# Interface mutations in a minibinder against a DUF4440 domain-containing protein

Target, a DUF4440 domain-containing protein: MATGPGPATEANSFVQRLSQFFPDATPVRIPVRLTGKTISGKPFSERTTIEFGTAREVIFASHLPLEFADTLRLENADGSLSEDVSVVAIHYFDGNTTAVAARFKGEVANWIVKG

Starting minibinder, 94 residues: MKIFKVSIKDLGLTRREIRDIIKKVARINNGDPEVSIEELPEVFQILVEFGANVIQHGNSVMVVFTITEEEAKELEEALRKELKDKDWEFRRLN

The predicted pose of the binder on its target:
């Protein structure tokens, strides 16, 4: 019996369930870092993988206590994807892990093409 | 089996209340014995009984069901009785 690495990859099936609400969603696999600040201004960071995307949204698993409309910075390893996103949908799996859909706040051209 | 989507836009609940309820749904779906379906508001009891995956979208919830057409008729009737004139939608995706 083998489990995937870390909590983000265990979310594959329930992340897929969230993607059903985004008809243009395409499977991808892009490792990213999520960063942001708490209400008190303290920074946080989490590594995860974008599992699905549309022209405007990214869908990933997270252990952060994210809520609707929260803003995050999302960056891939080489910085070619480095954008602010806002949470638009959440699917709770087990109280500790969520699937999150976030929408780019700015205009982002052809980000999925890198595939 | 067919895929049906329910959207409920007017639950009269805050985002936090919806979040807490949906976390209980997830615990029930994962077999947590410390949470029972009877703890949920009636509309969510109906959704869970049909095997729902419930997501939060702001102050709204969205649900997708993979069920038969006969089960869909039963679900729609139950939701209509419970939701009455609230802002909600039931539609088939395929």
């Amino acid at each position: 019996m083998a489990t995937g690495p870390g909590p983000a990859t265990e979310a594959n099936s329930f992340v897929q369930r969230l993607s059903q609400f985004f008809p243009d969603a395409t499977p991808v696999r892009i490792p990213v870092r999520l960063t942001g600040k708490t209400i008190s201004g303290k920074p946080f960071s989490e590594r995860t993988t974008i599992e699905f995307g549309t022209a405007r949204e990214v869908i990933f698993a997270s252990h952060l206590p994210l809520e609707f409309a929260d803003t995050l910075r999302l960056e891939n390893a080489d910085g070619s994807l480095s954008e602010d996103v806002s949470v638009v949908a959440i699917h709770y799996f087990d109280g500790n892990t969520t699937a999150v859909a976030a929408r780019f706040k700015g205009e982002v051209a052809n980000w999925i093409v890198k595939g | 089996m067919k895929i049906f989507k329910v959207s409920i836009k007017d639950l009269g609940l805050t985002r936090r209340e919806i979040r807490d309820i949906i976390k209980k749904v997830a615990r029930i779906n994962n077999g947590d014995p410390e949470v029972s379906i009877e703890e949920l508001p009636e509309v969510f009891q109906i959704l869970v009984e049909f095997g729902a995956n419930v997501i939060q979208h702001g102050n709204s919830v969205m649900v997708v069901f993979t069920i038969t057409e006969e089960e869909a008729k039963e679900l729609e009737e139950a939701l209509r009785k419970e939701l009455k004139d609230k802002d909600w939608e039931f539609r088939r995706l395929n």

The target site comprises a helical patch (R17, L18, Q20 and F21) with the adjoining F22, a strand running from V88 to D94, and nearby I39, E67, F68 and A69. The binder faces it with helix 1 and strands 2 and 3. All structures and binding outcomes here are computed rather than measured. Each mutant is made from, and compared with, the best binder so far, called the reference.

## Helix 1 and the target's aromatic residues

The first mutant combines K to V at position 23 with V to Y at position 64. Binder K23 rests on target Y92, and V64, in strand 3, on target F21. The pair is predicted to harm binding. The mutant cannot be placed reliably on the target, so no contacts explain the loss.

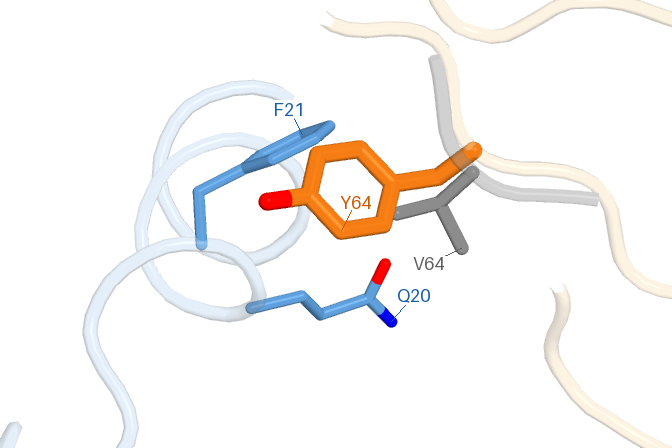
V to Y at position 64, overlaid on the reference pose near target Q20 and F21, with the old side chain gray, the new one orange and target residues blue. Only one of the repeated predictions is pictured each time, with dashes for its possible hydrogen bonds; some don't hold up in repeat predictions, and the text doesn't count them.

I to F at position 22 and K to N at position 23 alter two helix residues that both lie against target Y92. The predicted advantage goes to the reference. Again the bound arrangement is uncertain, although disturbed packing around the tyrosine is plausible.

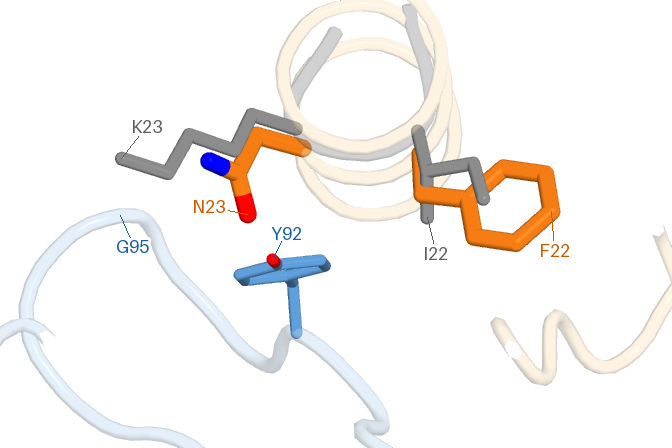
K to N at position 23 and I to F at position 22, overlaid on the reference pose near target Y92 and G95.

K to H at position 5 accompanies R to P at position 19. Binder K5, in strand 1, grazes target F21, while R19 forms a salt bridge with target E67 and touches Y92. The mutant is expected to bind about as well as the reference, which is kept. The histidine settles against target F21, but the proline loses the salt bridge, and binder Q56 and H57 lose hydrogen bonds. The gain may offset these losses, or the lost interactions may contribute little.

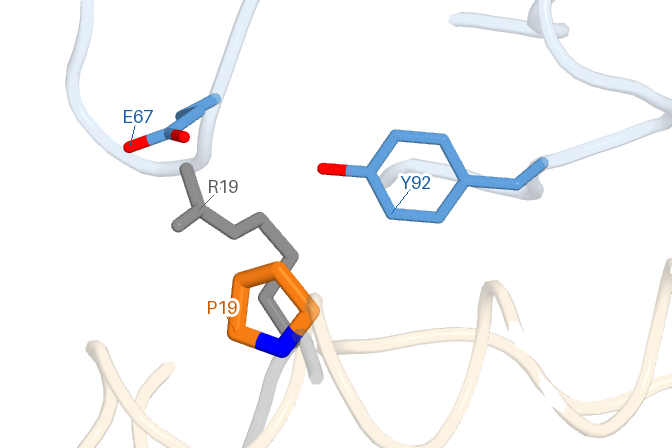
R to P at position 19, with target E67 and Y92.

R to Y at position 15 and A to V at position 26 replace helix residues that contact target F68 and F93, respectively. The computed effect on binding is harmful. No dependable complex emerges, and neither mutation can be singled out.

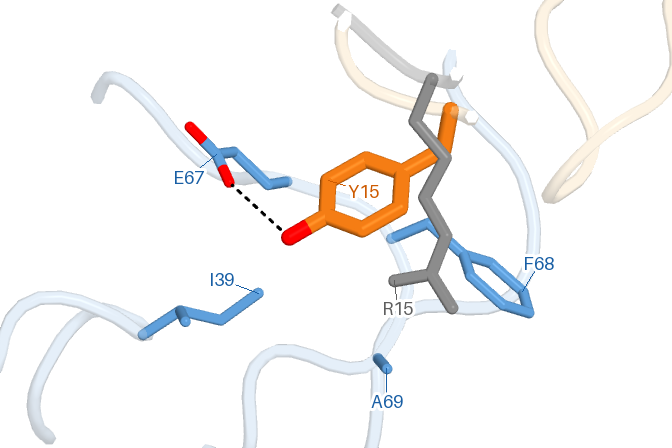
R to Y at position 15, with target I39, E67, F68 and A69.

## The binder sheet and the neighboring helix

In strand 3, V to A at position 63 is paired with V to I at position 64. Binder V63 scarcely reaches target F21, whereas V64 sits against it. Predicted binding favors the mutant by a large margin, and it becomes the reference.

Binder I64 now covers target Q20 as well as F21, while A63 remains peripheral. Binder N53 trades packing against target H91 for F21 and gains hydrogen bonds to Q20 and the R17 backbone, although binder Q56 and H57 lose theirs to target Y92 and V88. The longer isoleucine probably fits the helical patch better, but its effect is not separated from that of the alanine.

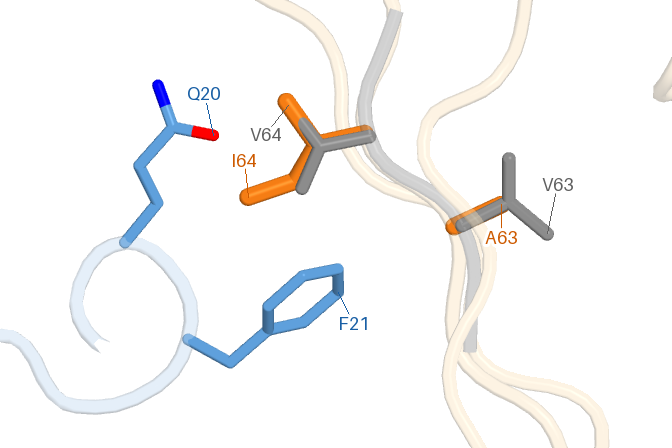
V to I at position 64 and V to A at position 63, with target Q20 and F21.

In strand 2, Q to W at position 56 comes with H to L at position 57. Binder Q56 pairs with target I90 through a backbone hydrogen bond, and H57 touches target A89. The mutant is expected to be much less able to bind. The tryptophan keeps the backbone bond and spreads over target E67, F68, I90 and Y92, and the leucine still meets A89. However, binder N53 loses its hold on target R17 and Q20, suggesting that the added bulk shifts the sheet.

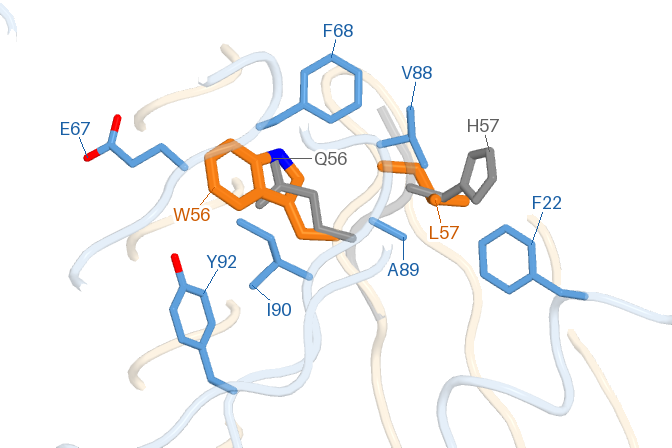
Q to W at position 56 and H to L at position 57, with target E67, F68, A89, I90 and Y92 among the surrounding residues.

R to E at position 19 replaces the salt-bridge partner of target E67, and K replaces I at position 64, over target Q20 and F21. Together they are predicted to be very harmful. The glutamate hydrogen-bonds to target Y92 but brings negative charge close to E67. The lysine bonds to the target Q20 backbone, while binder N53 loses contact with Q20 and F21. Both charge repulsion and a charged group at a nonpolar contact could contribute.

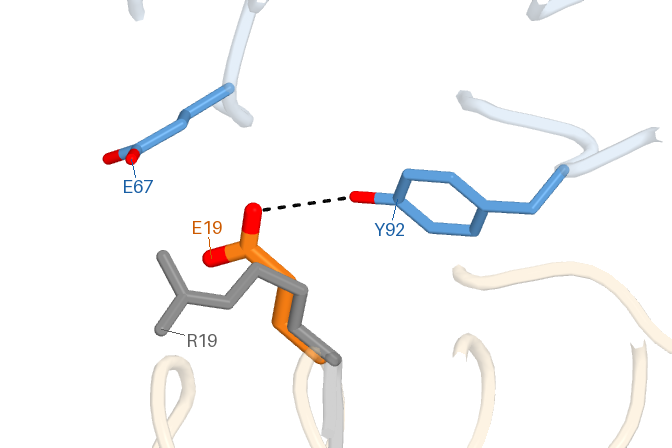
R to E at position 19, with target E67 and Y92.

Q to R at position 56 changes only the residue paired with target I90. The reference holds a large predicted advantage. The backbone bond survives, and binder N53 no longer packs against target R17, a small difference that hardly explains the result. Together with the tryptophan mutant, this suggests that larger side chains suit position 56 poorly.

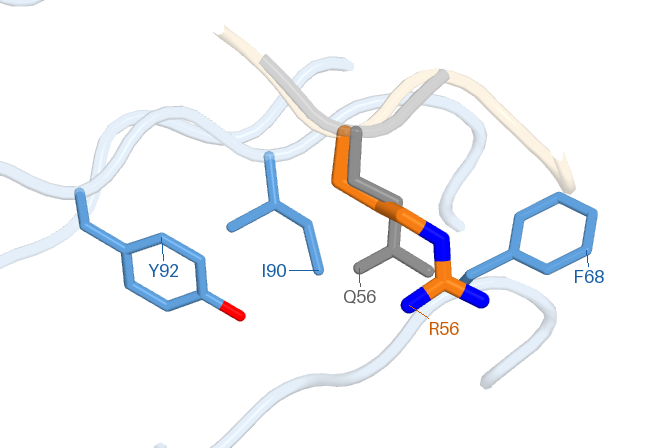
Q to R at position 56, with target F68, I90 and Y92.

N to D at position 53 is combined with H to A at position 57. Binder N53 contacts target R17, Q20, F21 and H91, and H57 rests on target A89. The mutant is expected to bind less well. The aspartate forms a salt bridge with target R17 but lacks the amide's hydrogen bonds. The alanine only skims the surface, and binder G58 loses its backbone bond to target V88. The new charge pair apparently cannot compensate.

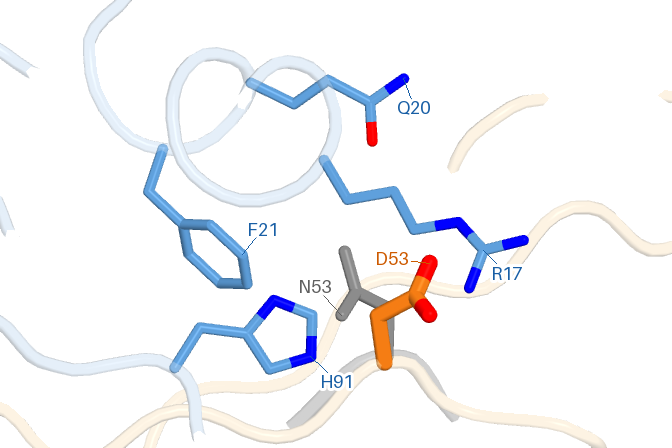
N to D at position 53, with target R17, Q20, F21 and H91.

V to I at position 54, which brushes target H91, comes with H to F at position 57, over target A89. The pair is predicted to benefit binding, and both mutations are carried forward. The isoleucine remains marginal, while the phenylalanine reaches target F22 as well as A89. A nonpolar ring bridging these residues is the likelier cause, though it is not tested alone.

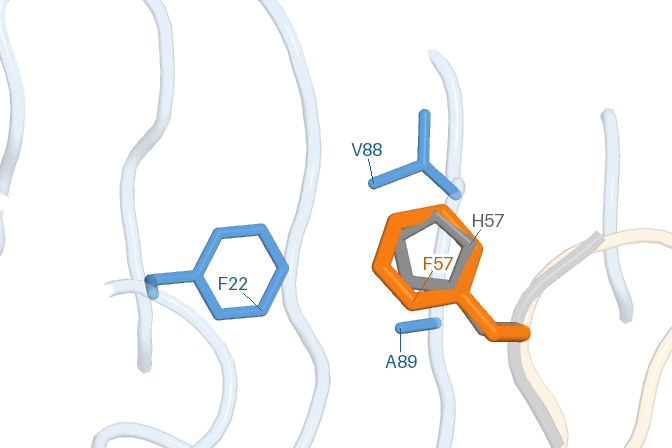
H to F at position 57, with target F22, V88 and A89.

## Helix 1 against target Y92 and F93

I to L at position 22 changes the branching of a side chain lying on target Y92. The predicted advantage goes to the mutant, which becomes the reference. Leucine touches the same tyrosine, so a better fit of shape is only an inference.

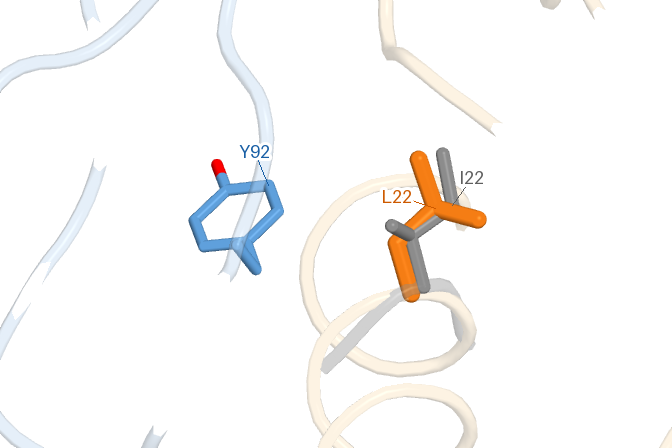
I to L at position 22, with target Y92.

L to S at position 22 and I to K at position 64 alter the contacts with target Y92 and with Q20 and F21, respectively. The binder is expected to be far less able to bind. The serine still touches the tyrosine, and the lysine again bonds to the target Q20 backbone, but binder N53 loses its hydrogen bonds to the helical patch. Both mutants containing K64 fare badly, which implicates the lysine without isolating it.

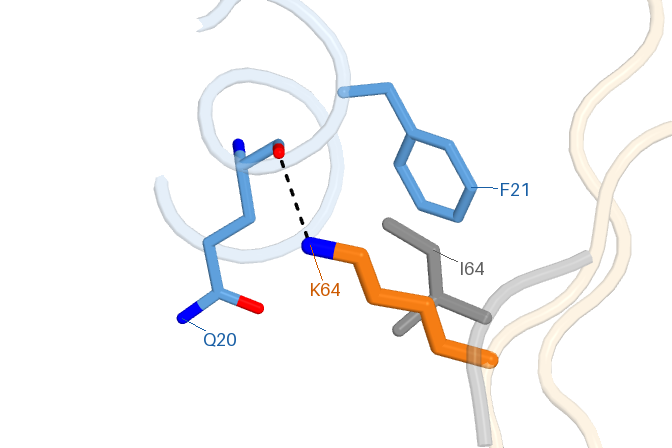
I to K at position 64, with target Q20 and F21.

L to R at position 22 changes the same contact with target Y92, this time alone. It is predicted to be very harmful, and no reliable binding arrangement is found. A long, charged side chain probably suits this packing position poorly.

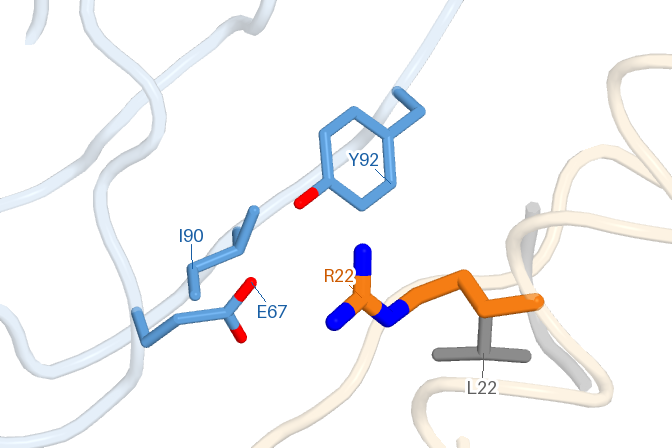
L to R at position 22, with target E67, I90 and Y92.

A to R at position 26 accompanies M to Y at position 62. Binder A26 lies against target Y92 and F93, and M62 against F21. The computed comparison strongly favors the reference. Both new residues retain these contacts, and the arginine also reaches target D94. However, binder N30 loses its hydrogen bond to the target F93 backbone, and binder N53 separates from target R17. The larger side chains may prop the surfaces apart.

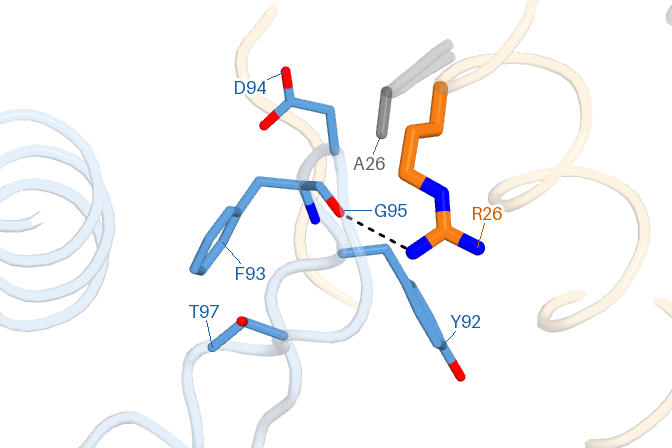
A to R at position 26, with target Y92, F93, D94, G95 and T97.

## The sheet near target H91 and F21

I to M at position 54 changes a residue whose backbone hydrogen-bonds to target H91 in the current reference. Expected binding is about the same, and isoleucine is kept. The methionine makes only glancing contact with that histidine, suggesting that this side chain matters little.

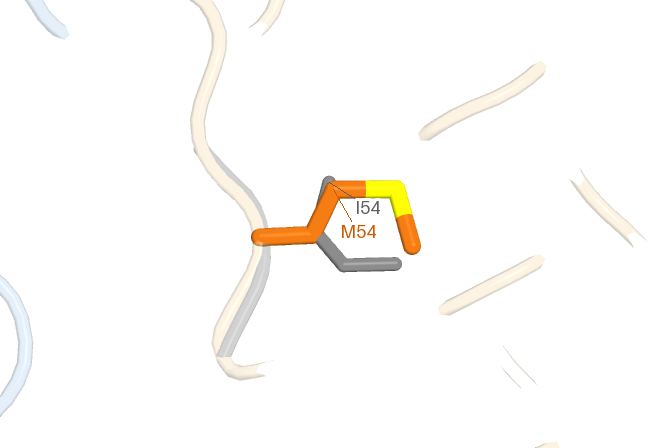
I to M at position 54.

K to Q at position 23, on target Y92, is paired with N to L at position 53, which hydrogen-bonds to target Q20 and the R17 backbone. The modelled effect on binding is harmful. The glutamine keeps the tyrosine contact, and the leucine touches target R17, F21 and H91 but cannot make side-chain hydrogen bonds. As with aspartate, losing the amide may be the cost, although neither replacement is tested alone.

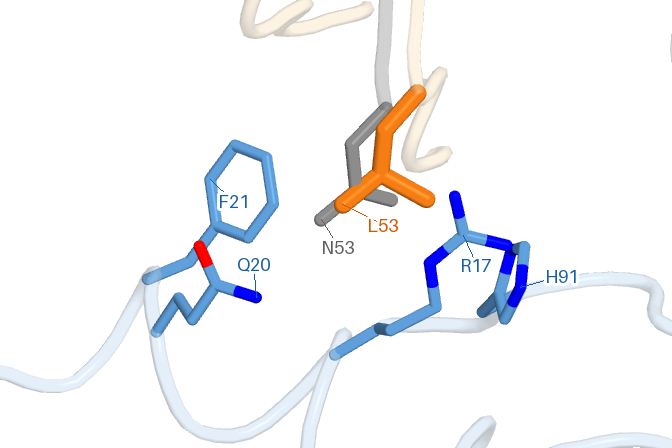
N to L at position 53, with target R17, Q20, F21 and H91.

K to W at position 9, in a loop with no consistent target contact, comes with M to K at position 62, on target F21. The prediction is a tie, and the reference stands. The tryptophan finds no lasting partner, while the lysine keeps the F21 contact, presumably through its hydrocarbon stem.

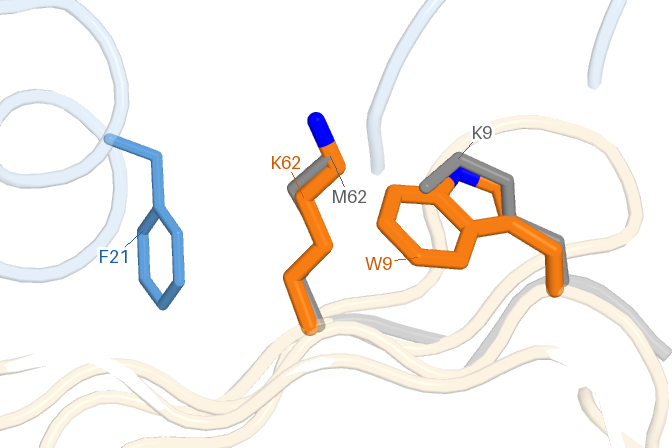
M to K at position 62 and K to W at position 9, with target F21.

## What the target asks of a binder

The best design overall carries L22, I54, F57, A63 and I64. It is predicted to bind far better than the starting design, with a confidently modelled interface.

Its sequence: MKIFKVSIKDLGLTRREIRDILKKVARINNGDPEVSIEELPEVFQILVEFGANIIQFGNSVMAIFTITEEEAKELEEALRKELKDKDWEFRRLN

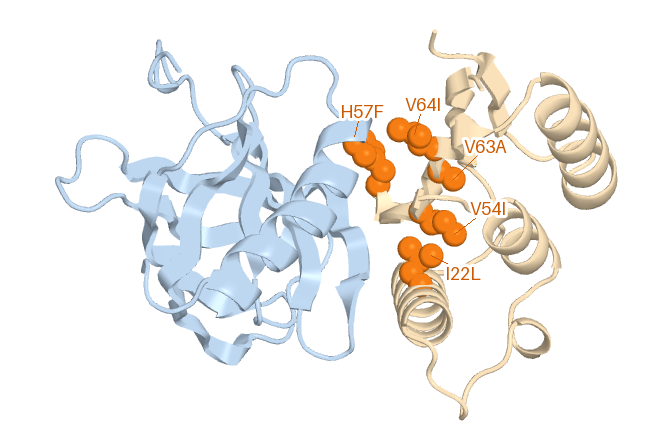
The final complex, with the target pale blue, the binder pale orange and side chains that differ from the start as orange spheres.

The predictions favor a binder whose backbone pairs with target I90 and V88 through positions 56 and 58, while nonpolar side chains cover the adjacent surface. Binder I55 meets target L18, F21 and H91, binder F57 bridges target F22 and A89, and binder I64 covers target Q20 and F21. Asparagine appears best at position 53, where it bonds to the target helix, and glutamine at position 56. Positions 54 and 62 tolerate methionine and lysine, respectively.

Along helix 1, the predictions favor leucine at position 22 against target Y92, and probably a small residue at position 26 that lets binder N30 reach the target F93 backbone. Binder R15, R19 and K23 are retained, although the salt bridge from R19 appears dispensable in one mutant. Arginine at position 22 or 56 is the clearest choice to avoid. Paired mutations also argue against bulk at positions 26 and 56, lysine or tyrosine at position 64, and negative charge beside target E67.